Side-chain changes in an antibody Fv modelled against a DUF2271 domain-containing protein

One arginine stands out in the binding site of the target, a DUF2271 domain-containing protein from Pseudomonadota: it projects from a strand toward both an aspartate and an arginine of the starting antibody Fv. All structures and binding effects here are computed predictions, with no experimental measurement behind them.

Target sequence: MLLSLPAQLRKYLLVGASLLAFALPAQAKEAVVLVQLNEYNGPEAYFHVYLVNPKGKFDRTLWVSGPDKIWWPDSKRWFGYHSRAREDVDGITGASTAPGARSVMRIDIDPALVDAGYKLRVETSVENADNVQTDAEVDLTKANQRQKIAGTGYVRYIRYKL

Starting Fv: VH: EVQLVQSGAEVKKPGSSVKVSCKASGGSISNVDISWVRQAPGQGLEWMGGIIVVLDLANYAQKFQGRVTITADESTSTAYMELSSLRSEDTAVYYCARFERNPGTFKVSWGQGTLVTVSS VL: NFMLTQPHSVSESPGKTVTISCTRSSGSIGDDSVYWYQQRPGSAPTTVIYRNDKRPSGVPDRFSGSIDSSSNSASLTISGLKTEDEADYYCQSTDNVLLILVFGGGTKLTVL

Predicted starting complex, target first:
Amino acid sequence: MLLSLPAQLRKYLLVGASLLAFALPAQAKEAVVLVQLNEYNGPEAYFHVYLVNPKGKFDRTLWVSGPDKIWWPDSKRWFGYHSRAREDVDGITGASTAPGARSVMRIDIDPALVDAGYKLRVETSVENADNVQTDAEVDLTKANQRQKIAGTGYVRYIRYKL
Amino acid sequence: EVQLVQSGAEVKKPGSSVKVSCKASGGSISNVDISWVRQAPGQGLEWMGGIIVVLDLANYAQKFQGRVTITADESTSTAYMELSSLRSEDTAVYYCARFERNPGTFKVSWGQGTLVTVSS
Amino acid sequence: NFMLTQPHSVSESPGKTVTISCTRSSGSIGDDSVYWYQQRPGSAPTTVIYRNDKRPSGVPDRFSGSIDSSSNSASLTISGLKTEDEADYYCQSTDNVLLILVFGGGTKLTVL
């Protein structure tokens, strides 16, 4: 099909498509999510940040803190969702996070999800310790930006900026 | 190694303001907090406030609330501290300190200090 | 919201060991990481201990840190004292409720 076009026009179509693809990532807007851990005694934590839709169902994974997949099943609720959704989390997987450390992640979030009943949820697991299935949860709203959202287990607090 | 370079010494009159800069080189400001700490002659270290740079979120010691403003410019890797309504008691060396929060790099780096003298 | 209390001064001879205490007035010393800073005259502070007991690269292993829940305190211990260790030393922790930093009053170490 494209072989019937002039070579110069095919070149511009490919360049135009590349420029449009580059410009179109602006539909999703970069958000900052900060996860601060407590100074607990133990190994580094794995945690998983994901969206919950307005019906209370898993939407998608936003970040994985902990690159070794052998440990992912310890985050039982998240791992069940992730496995059934058959997600590709390459590019949103980072290092595990030490006690007292902070993980800062820059995540693309569709602006249409803001003030629309979605929630951010964090599940945390630590080797040879209990996981915390809802270690933090917050409504994804403009009003909650920069607010300190207390955790319930390993997470001291989370904050985000849209 | 990250280096913090602060702006030069200043002599100020009571009632004026001072703005001190702190430029970082050799490091990302991802997972970085910048604190401002002052030291009056012969005295200890006193925390004034700090900023979580990536969130543009400043927090201040109660003593300085309303007189201090802390900002950062991620694009130039520079933090600023402005102290208003200066008094003679504000004569001190002002330090910036950069706190890394990444695993395995929990470094704290200090600037060289900026002497601010408030005199009539 | 809490204070950190250090002795005003300590002294000891070269080759000996000194311990500088840092006592927290309320809440638990173990709730928040303790940092230790060295400040030589005319110089900016430098970090000698972070996160209670860890040394930055380049800090000699004769510097060590610890915390003690029973006395609600942190300690900086310097063994094999050298004359270059003569400096002011500050402990620092965080009030995680208010998210503010708290410094001890400082300790002048004299090496006689």

Residues are numbered sequentially along each chain, not by an antibody scheme. Each design is made from the running best, initially the starting Fv, and compared with it.

Design 1. Heavy-chain N31T changes a CDR-H1 asparagine that rests against target V104. Bearing this substitution, the binder is predicted to bind with about the same strength, and the change is not kept. The threonine makes no lasting target contact, while light-chain contacts around target K148, R156 and Y157 rearrange. The asparagine's packing may be worth little, or the rearrangement may offset its loss.

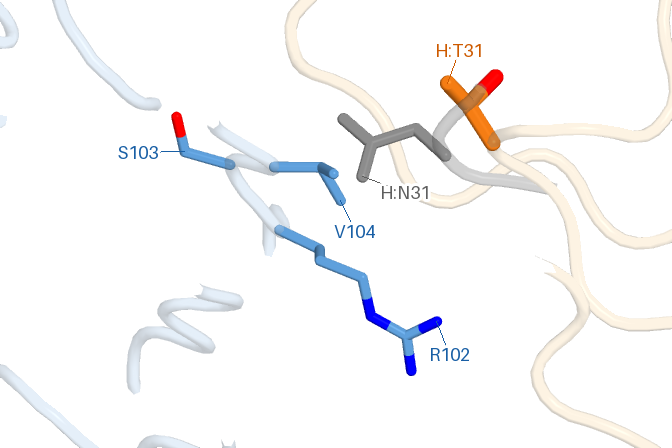
Heavy-chain N31T beside target R102, S103 and V104, with the old side chain gray, the new one orange and target residues blue. Throughout, dashed lines are the polar contacts of just the one model drawn; the text goes by what most predictions agree on, which may be fewer bonds.

Design 2. Light-chain N96Y + L99W changes CDR-L3 residues that lie against target R156 and Y157, respectively. Once these changes are made, the predicted interaction is severely undermined, and both are dropped. The Fv can no longer be placed reliably on the target, so there are no new contacts to interpret. The larger aromatic side chains may crowd the site, though this design cannot separate their effects.

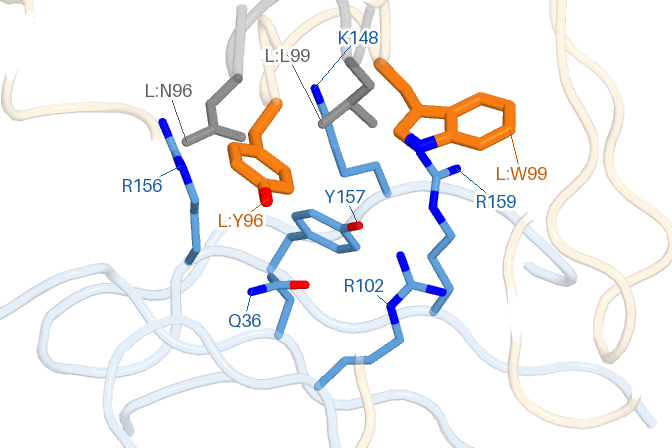
Light-chain N96Y + L99W with target Q36, R102, K148, R156, Y157 and R159.

Design 3. Light-chain S33Q + L99W changes a CDR-L1 serine that hydrogen-bonds to target E39, along with the leucine against target Y157. If we introduce this pair, we see roughly steady predicted binding, and the starting Fv stands. The glutamine keeps a hydrogen bond to target E39 and adds packing, the tryptophan only grazes target R102, and heavy-chain R101 loses its backbone hydrogen bond to that arginine. Since tryptophan is tolerated here, design 2 probably suffers from its tyrosine, alone or in combination.

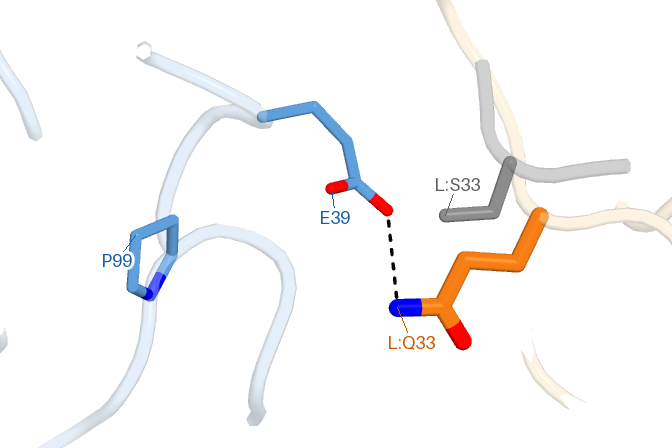
Light-chain S33Q with target E39 and P99.

Design 4. Heavy-chain V54P changes a CDR-H2 valine that touches target V32 and V104 and has a backbone hydrogen bond to target K161. This variant is predicted to engage the target more strongly than the running best, and replaces it. The proline keeps those contacts except the one with target V32, and heavy-chain S30 gains a backbone hydrogen bond to target R106. Proline restricts backbone rotation and may hold the loop in a shape suited to these strands.

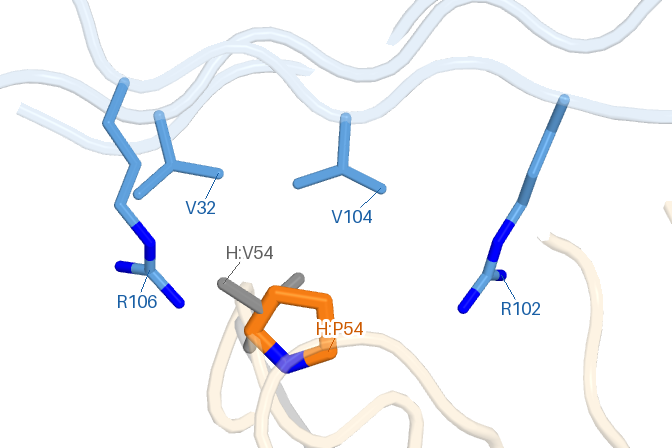
Heavy-chain V54P with target V32, R102, V104 and R106.

Design 5. Light-chain V97D changes a CDR-L3 valine that only brushes target K148. With this substitution, the binder is predicted to bind much more strongly, and the change is carried forward. The aspartate lies against target K148 and forms salt bridges with it and target R156. The likely reason is charge complementarity, as a carboxylate pairs with basic neighbours to which valine offers little.

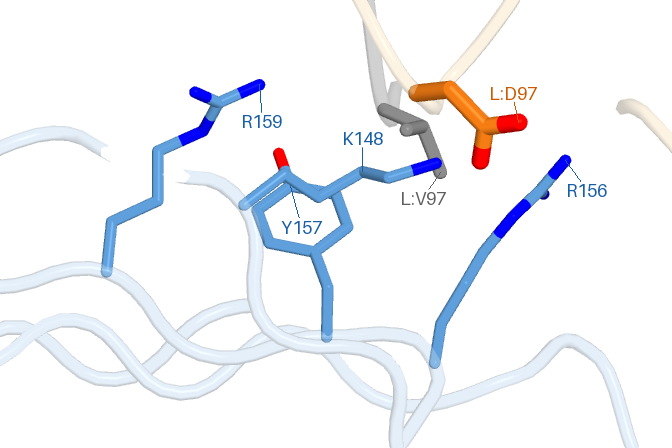
Light-chain V97D with target K148, R156, Y157 and R159.

Design 6. Heavy-chain G104R + light-chain N96D changes a CDR-H3 glycine with no stable target contact and a CDR-L3 asparagine that now just reaches target R156 and Y157. Once both changes are made, the modelled interaction is strengthened, giving a new running best. The arginine packs and forms a salt bridge with target E44 and hydrogen-bonds to target S96. The aspartate makes a salt bridge and a backbone hydrogen bond to target R156. Other backbone hydrogen bonds shift, with heavy-chain P103 gaining one to target A98. Each new charge meets its opposite, so either or both may contribute.

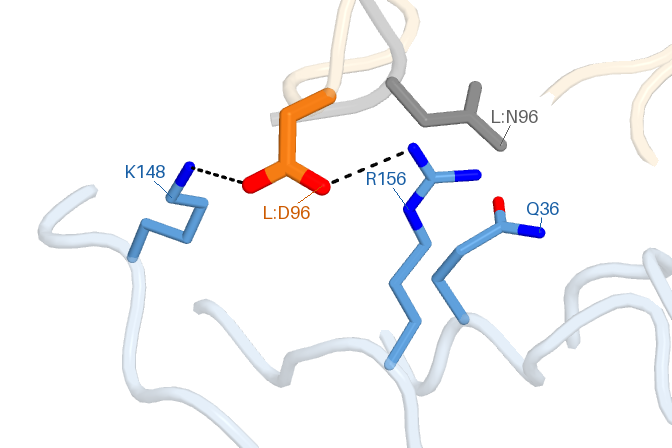
Light-chain N96D with target Q36, K148 and R156.

Design 7. Heavy-chain S30Y + light-chain L98I changes the CDR-H1 serine with a backbone hydrogen bond to target R106 and a CDR-L3 leucine touching target Q36. Introducing them gives looser predicted binding, and neither is kept. The tyrosine lies across target V104 and R106 and hydrogen-bonds to the latter, but the isoleucine loses touch with the target. Heavy-chain N31 and light-chain D96 and D97 also lose hydrogen bonds. Together, these losses may outweigh the added packing.

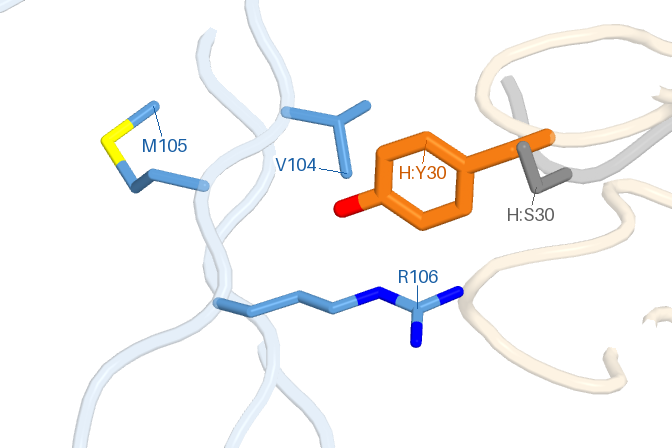
Heavy-chain S30Y with target V104, M105 and R106.

Design 8. Light-chain R51E changes a CDR-L2 arginine that forms a salt bridge with target E39 and hydrogen-bonds to the backbone of target P99. The variant is computed to engage the target far less strongly than the running best and is discarded. The glutamate finds no lasting partner, and CDR-H3 loses contacts with target T97, A98 and E44. Repulsion from target E39 probably unsettles the neighbouring loop contacts as well.

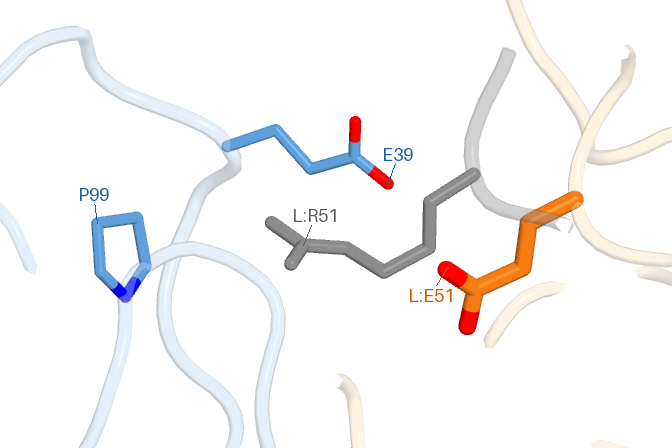
Light-chain R51E with target E39 and P99.

Design 9. Heavy-chain D33N + R104S changes the CDR-H1 aspartate salt-bridged to target R102 and the CDR-H3 arginine that contacts target E44 and S96. Bearing these substitutions, the binder is predicted to bind less strongly, so the running best stands. The asparagine holds target R102 by a hydrogen bond only, and the serine makes no persistent contact. Hydrogen bonds gained elsewhere apparently cannot replace the charge pairs, although the share of each change is unknown.

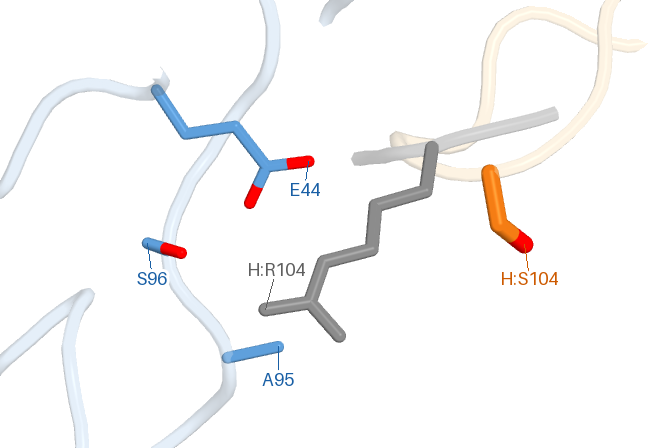
Heavy-chain R104S with target E44, A95 and S96.

Design 10. Light-chain S33R changes the CDR-L1 serine hydrogen-bonded to target E39. Once it is made, the predicted interaction is weakened, and the serine stays. The arginine packs against target E39 and forms a salt bridge with it, so the contacts do not explain the result. One possibility is a cost to placing another positive charge near light-chain R51, which already pairs with that glutamate.

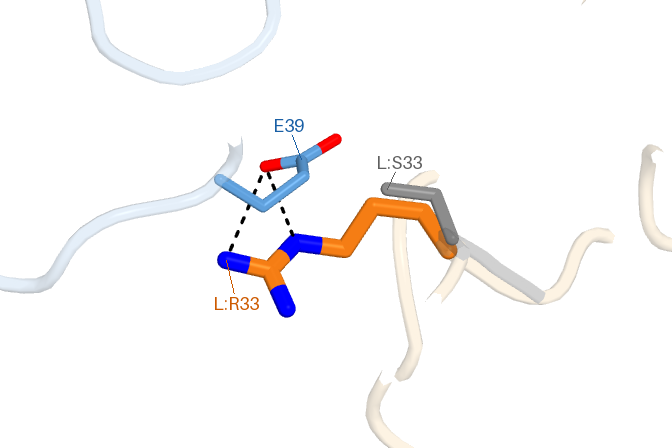
Light-chain S33R with target E39.

Design 11. Heavy-chain F106N changes a CDR-H3 phenylalanine that covers target G100 and A101. If we introduce it, we see far looser binding in the prediction, and the change is dropped. The asparagine makes no stable contact, and heavy-chain P103 and R104 lose contacts with target A98, E44 and S96. Glycine and alanine leave a loop's backbone accessible to a flat ring, and that packing probably steadies the rest of CDR-H3.

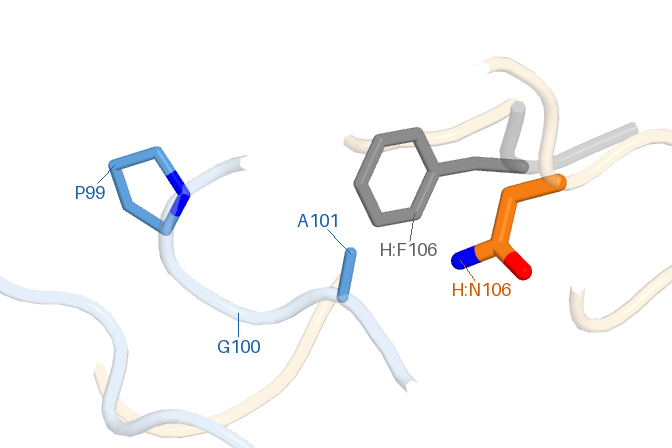
Heavy-chain F106N with target P99, G100 and A101.

Design 12. Heavy-chain R101I + P103V changes a CDR-H3 arginine pressed against the like-charged target R102, and a proline that touches target T97 and shares a backbone hydrogen bond with target A98. This variant is expected to engage the target about as strongly as the running best, which is retained. The isoleucine rests on target A101, and the valine's backbone hydrogen-bonds to target A98 and R102. Relief of repulsion may be balanced by lost packing on target T97 and E44 and lost CDR-L3 hydrogen bonds.

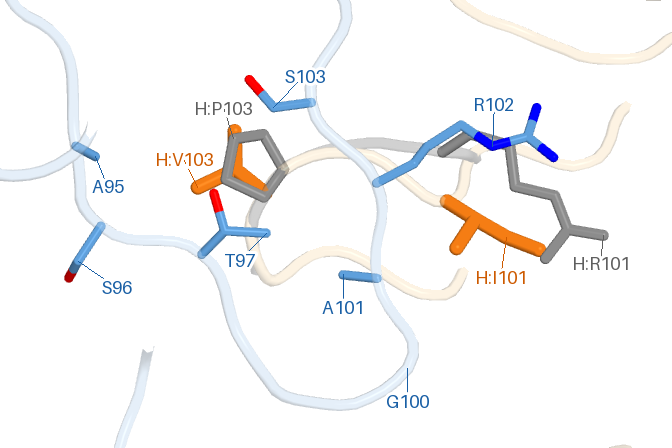
Heavy-chain R101I + P103V with target residues including T97, G100, A101 and R102.

Design 13. Heavy-chain R104K + light-chain D96E changes the CDR-H3 arginine at target E44 and S96 and the CDR-L3 aspartate paired with target R156. Bearing both substitutions, the binder is predicted to bind more strongly and becomes the running best. The lysine keeps the salt bridge to target E44 but not the bond to target S96. The glutamate packs against target Q36, R156 and Y157, hydrogen-bonds to that tyrosine and forms a salt bridge with target R102. Elsewhere, backbone hydrogen bonds form to target E39, R146 and R156, while light-chain R51 and D97 lose salt bridges to target E39 and R159, respectively. Glutamate's longer reach plausibly helps, but its effect is not isolated from the lysine's.

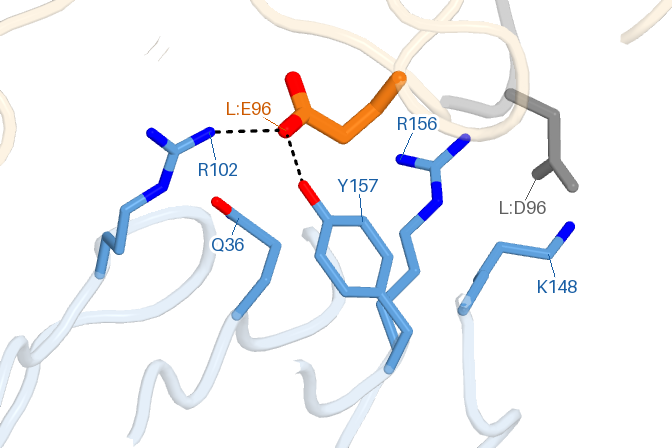
Light-chain D96E with target Q36, R102, K148, R156 and Y157.

Design 14. Light-chain S33G changes the CDR-L1 serine, which now holds target E39 through side-chain and backbone hydrogen bonds. Once this change is made, the computed interaction is undermined, and it is not kept. The glycine scarcely reaches target E39, although light-chain R51 regains its salt bridge there, and light-chain D31 and E96 lose contacts with target R156. The missing hydroxyl and a more flexible loop are likely causes.

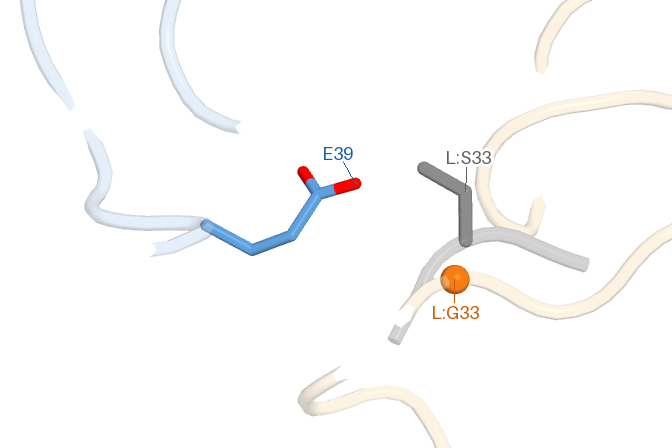
Light-chain S33G with target E39.

Design 15. Heavy-chain S30N + light-chain D97K changes the CDR-H1 serine with a backbone hydrogen bond to target R106 and the CDR-L3 aspartate salt-bridged to target K148 and R156. Introducing the pair gives much looser predicted binding, and the running best stands. The asparagine preserves the backbone bond, whereas the lysine loses the salt bridges and only skims target K148. A positive charge among basic residues is the likelier cause, consistent with design 5, though the heavy-chain change may contribute.

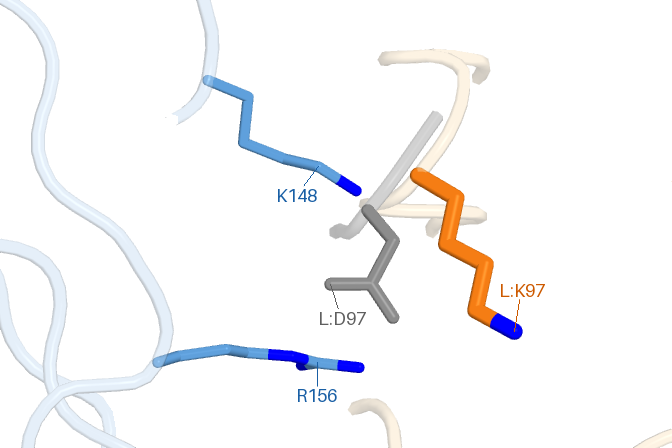
Light-chain D97K with target K148 and R156.

Design 16. Heavy-chain L57V changes a CDR-H2 leucine lying against target R146 and R159. The variant is predicted to engage the target less strongly than the running best and is set aside. The valine touches target R146 but no longer target R159. Other contacts shift, with heavy-chain D56 losing its backbone hydrogen bond to target R146 and light-chain D97 trading its salt bridge to target K148 for a backbone hydrogen bond. Valine appears too short to span both arginines.

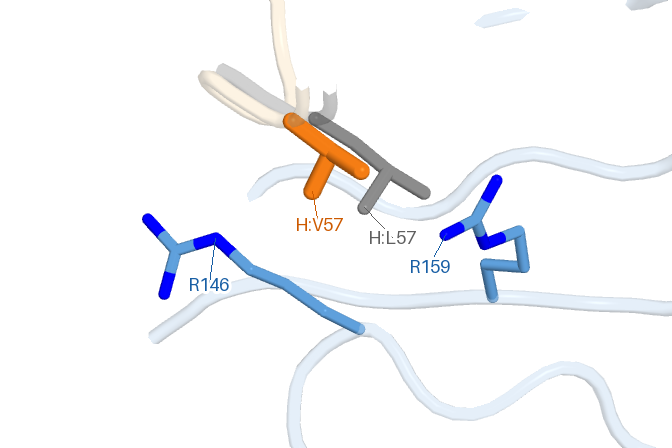
Heavy-chain L57V with target R146 and R159.

Design 17. Light-chain D31N + D97L changes a CDR-L1 aspartate with a backbone hydrogen bond to target R156 and the CDR-L3 aspartate paired with target K148 and R156. Bearing these substitutions, the binder is expected to bind less strongly, and neither is kept. The asparagine retains the backbone bond, the leucine packs against target K148 without salt bridges, and light-chain E96 loses some packing. Nonpolar contact seems a poor substitute for negative charge here, though removing either acid could contribute.

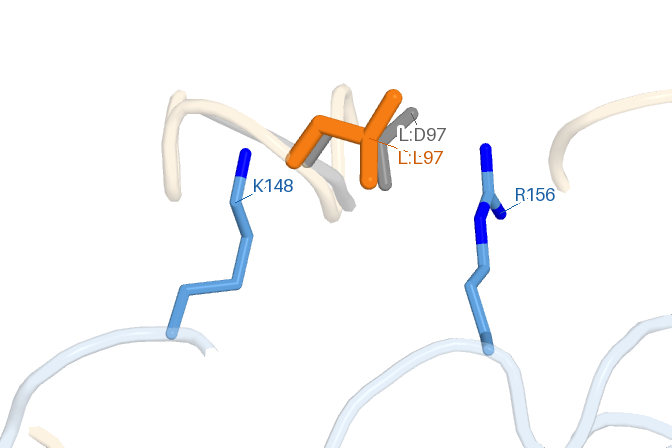
Light-chain D97L with target K148 and R156.

The best design overall is design 13, which differs from the start by heavy-chain V54P + G104K and light-chain N96E + V97D. Its predicted binding is far stronger than that of the starting Fv, and its interface is modelled with confidence.

Final Fv: VH: EVQLVQSGAEVKKPGSSVKVSCKASGGSISNVDISWVRQAPGQGLEWMGGIIVPLDLANYAQKFQGRVTITADESTSTAYMELSSLRSEDTAVYYCARFERNPKTFKVSWGQGTLVTVSS VL: NFMLTQPHSVSESPGKTVTISCTRSSGSIGDDSVYWYQQRPGSAPTTVIYRNDKRPSGVPDRFSGSIDSSSNSASLTISGLKTEDEADYYCQSTDEDLLILVFGGGTKLTVL

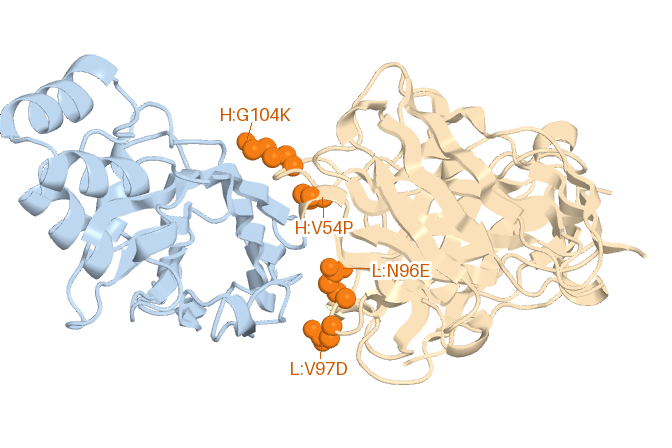
The whole final complex, with the target pale blue, the binder pale orange and side chains that differ from the start as orange spheres.

Against this target, the predictions favor acidic side chains facing the basic target residues R102, K148 and R156. Aspartate at light-chain 97 has the clearest support. Glutamate at light-chain 96 and aspartate at heavy-chain 33 are supported by paired changes, and light-chain D32 also forms a salt bridge there. Toward the target's acidic loop residues, the predictions favor a positive residue at heavy-chain 104 opposite target E44 and, near target E39, arginine at light-chain 51 with a neutral hydrogen-bonding residue such as serine at light-chain 33.

For packing, they favor phenylalanine at heavy-chain 106 over target G100 and A101, proline at heavy-chain 54 against target V104, and leucine's reach at heavy-chain 57, beside the broad nonpolar contact of heavy-chain L55. They disfavor reversed charges at light-chain 51 or 97, smaller side chains at heavy-chain 57 or 106, arginine or glycine at light-chain 33, and large aromatics together at light-chain 96 and 99.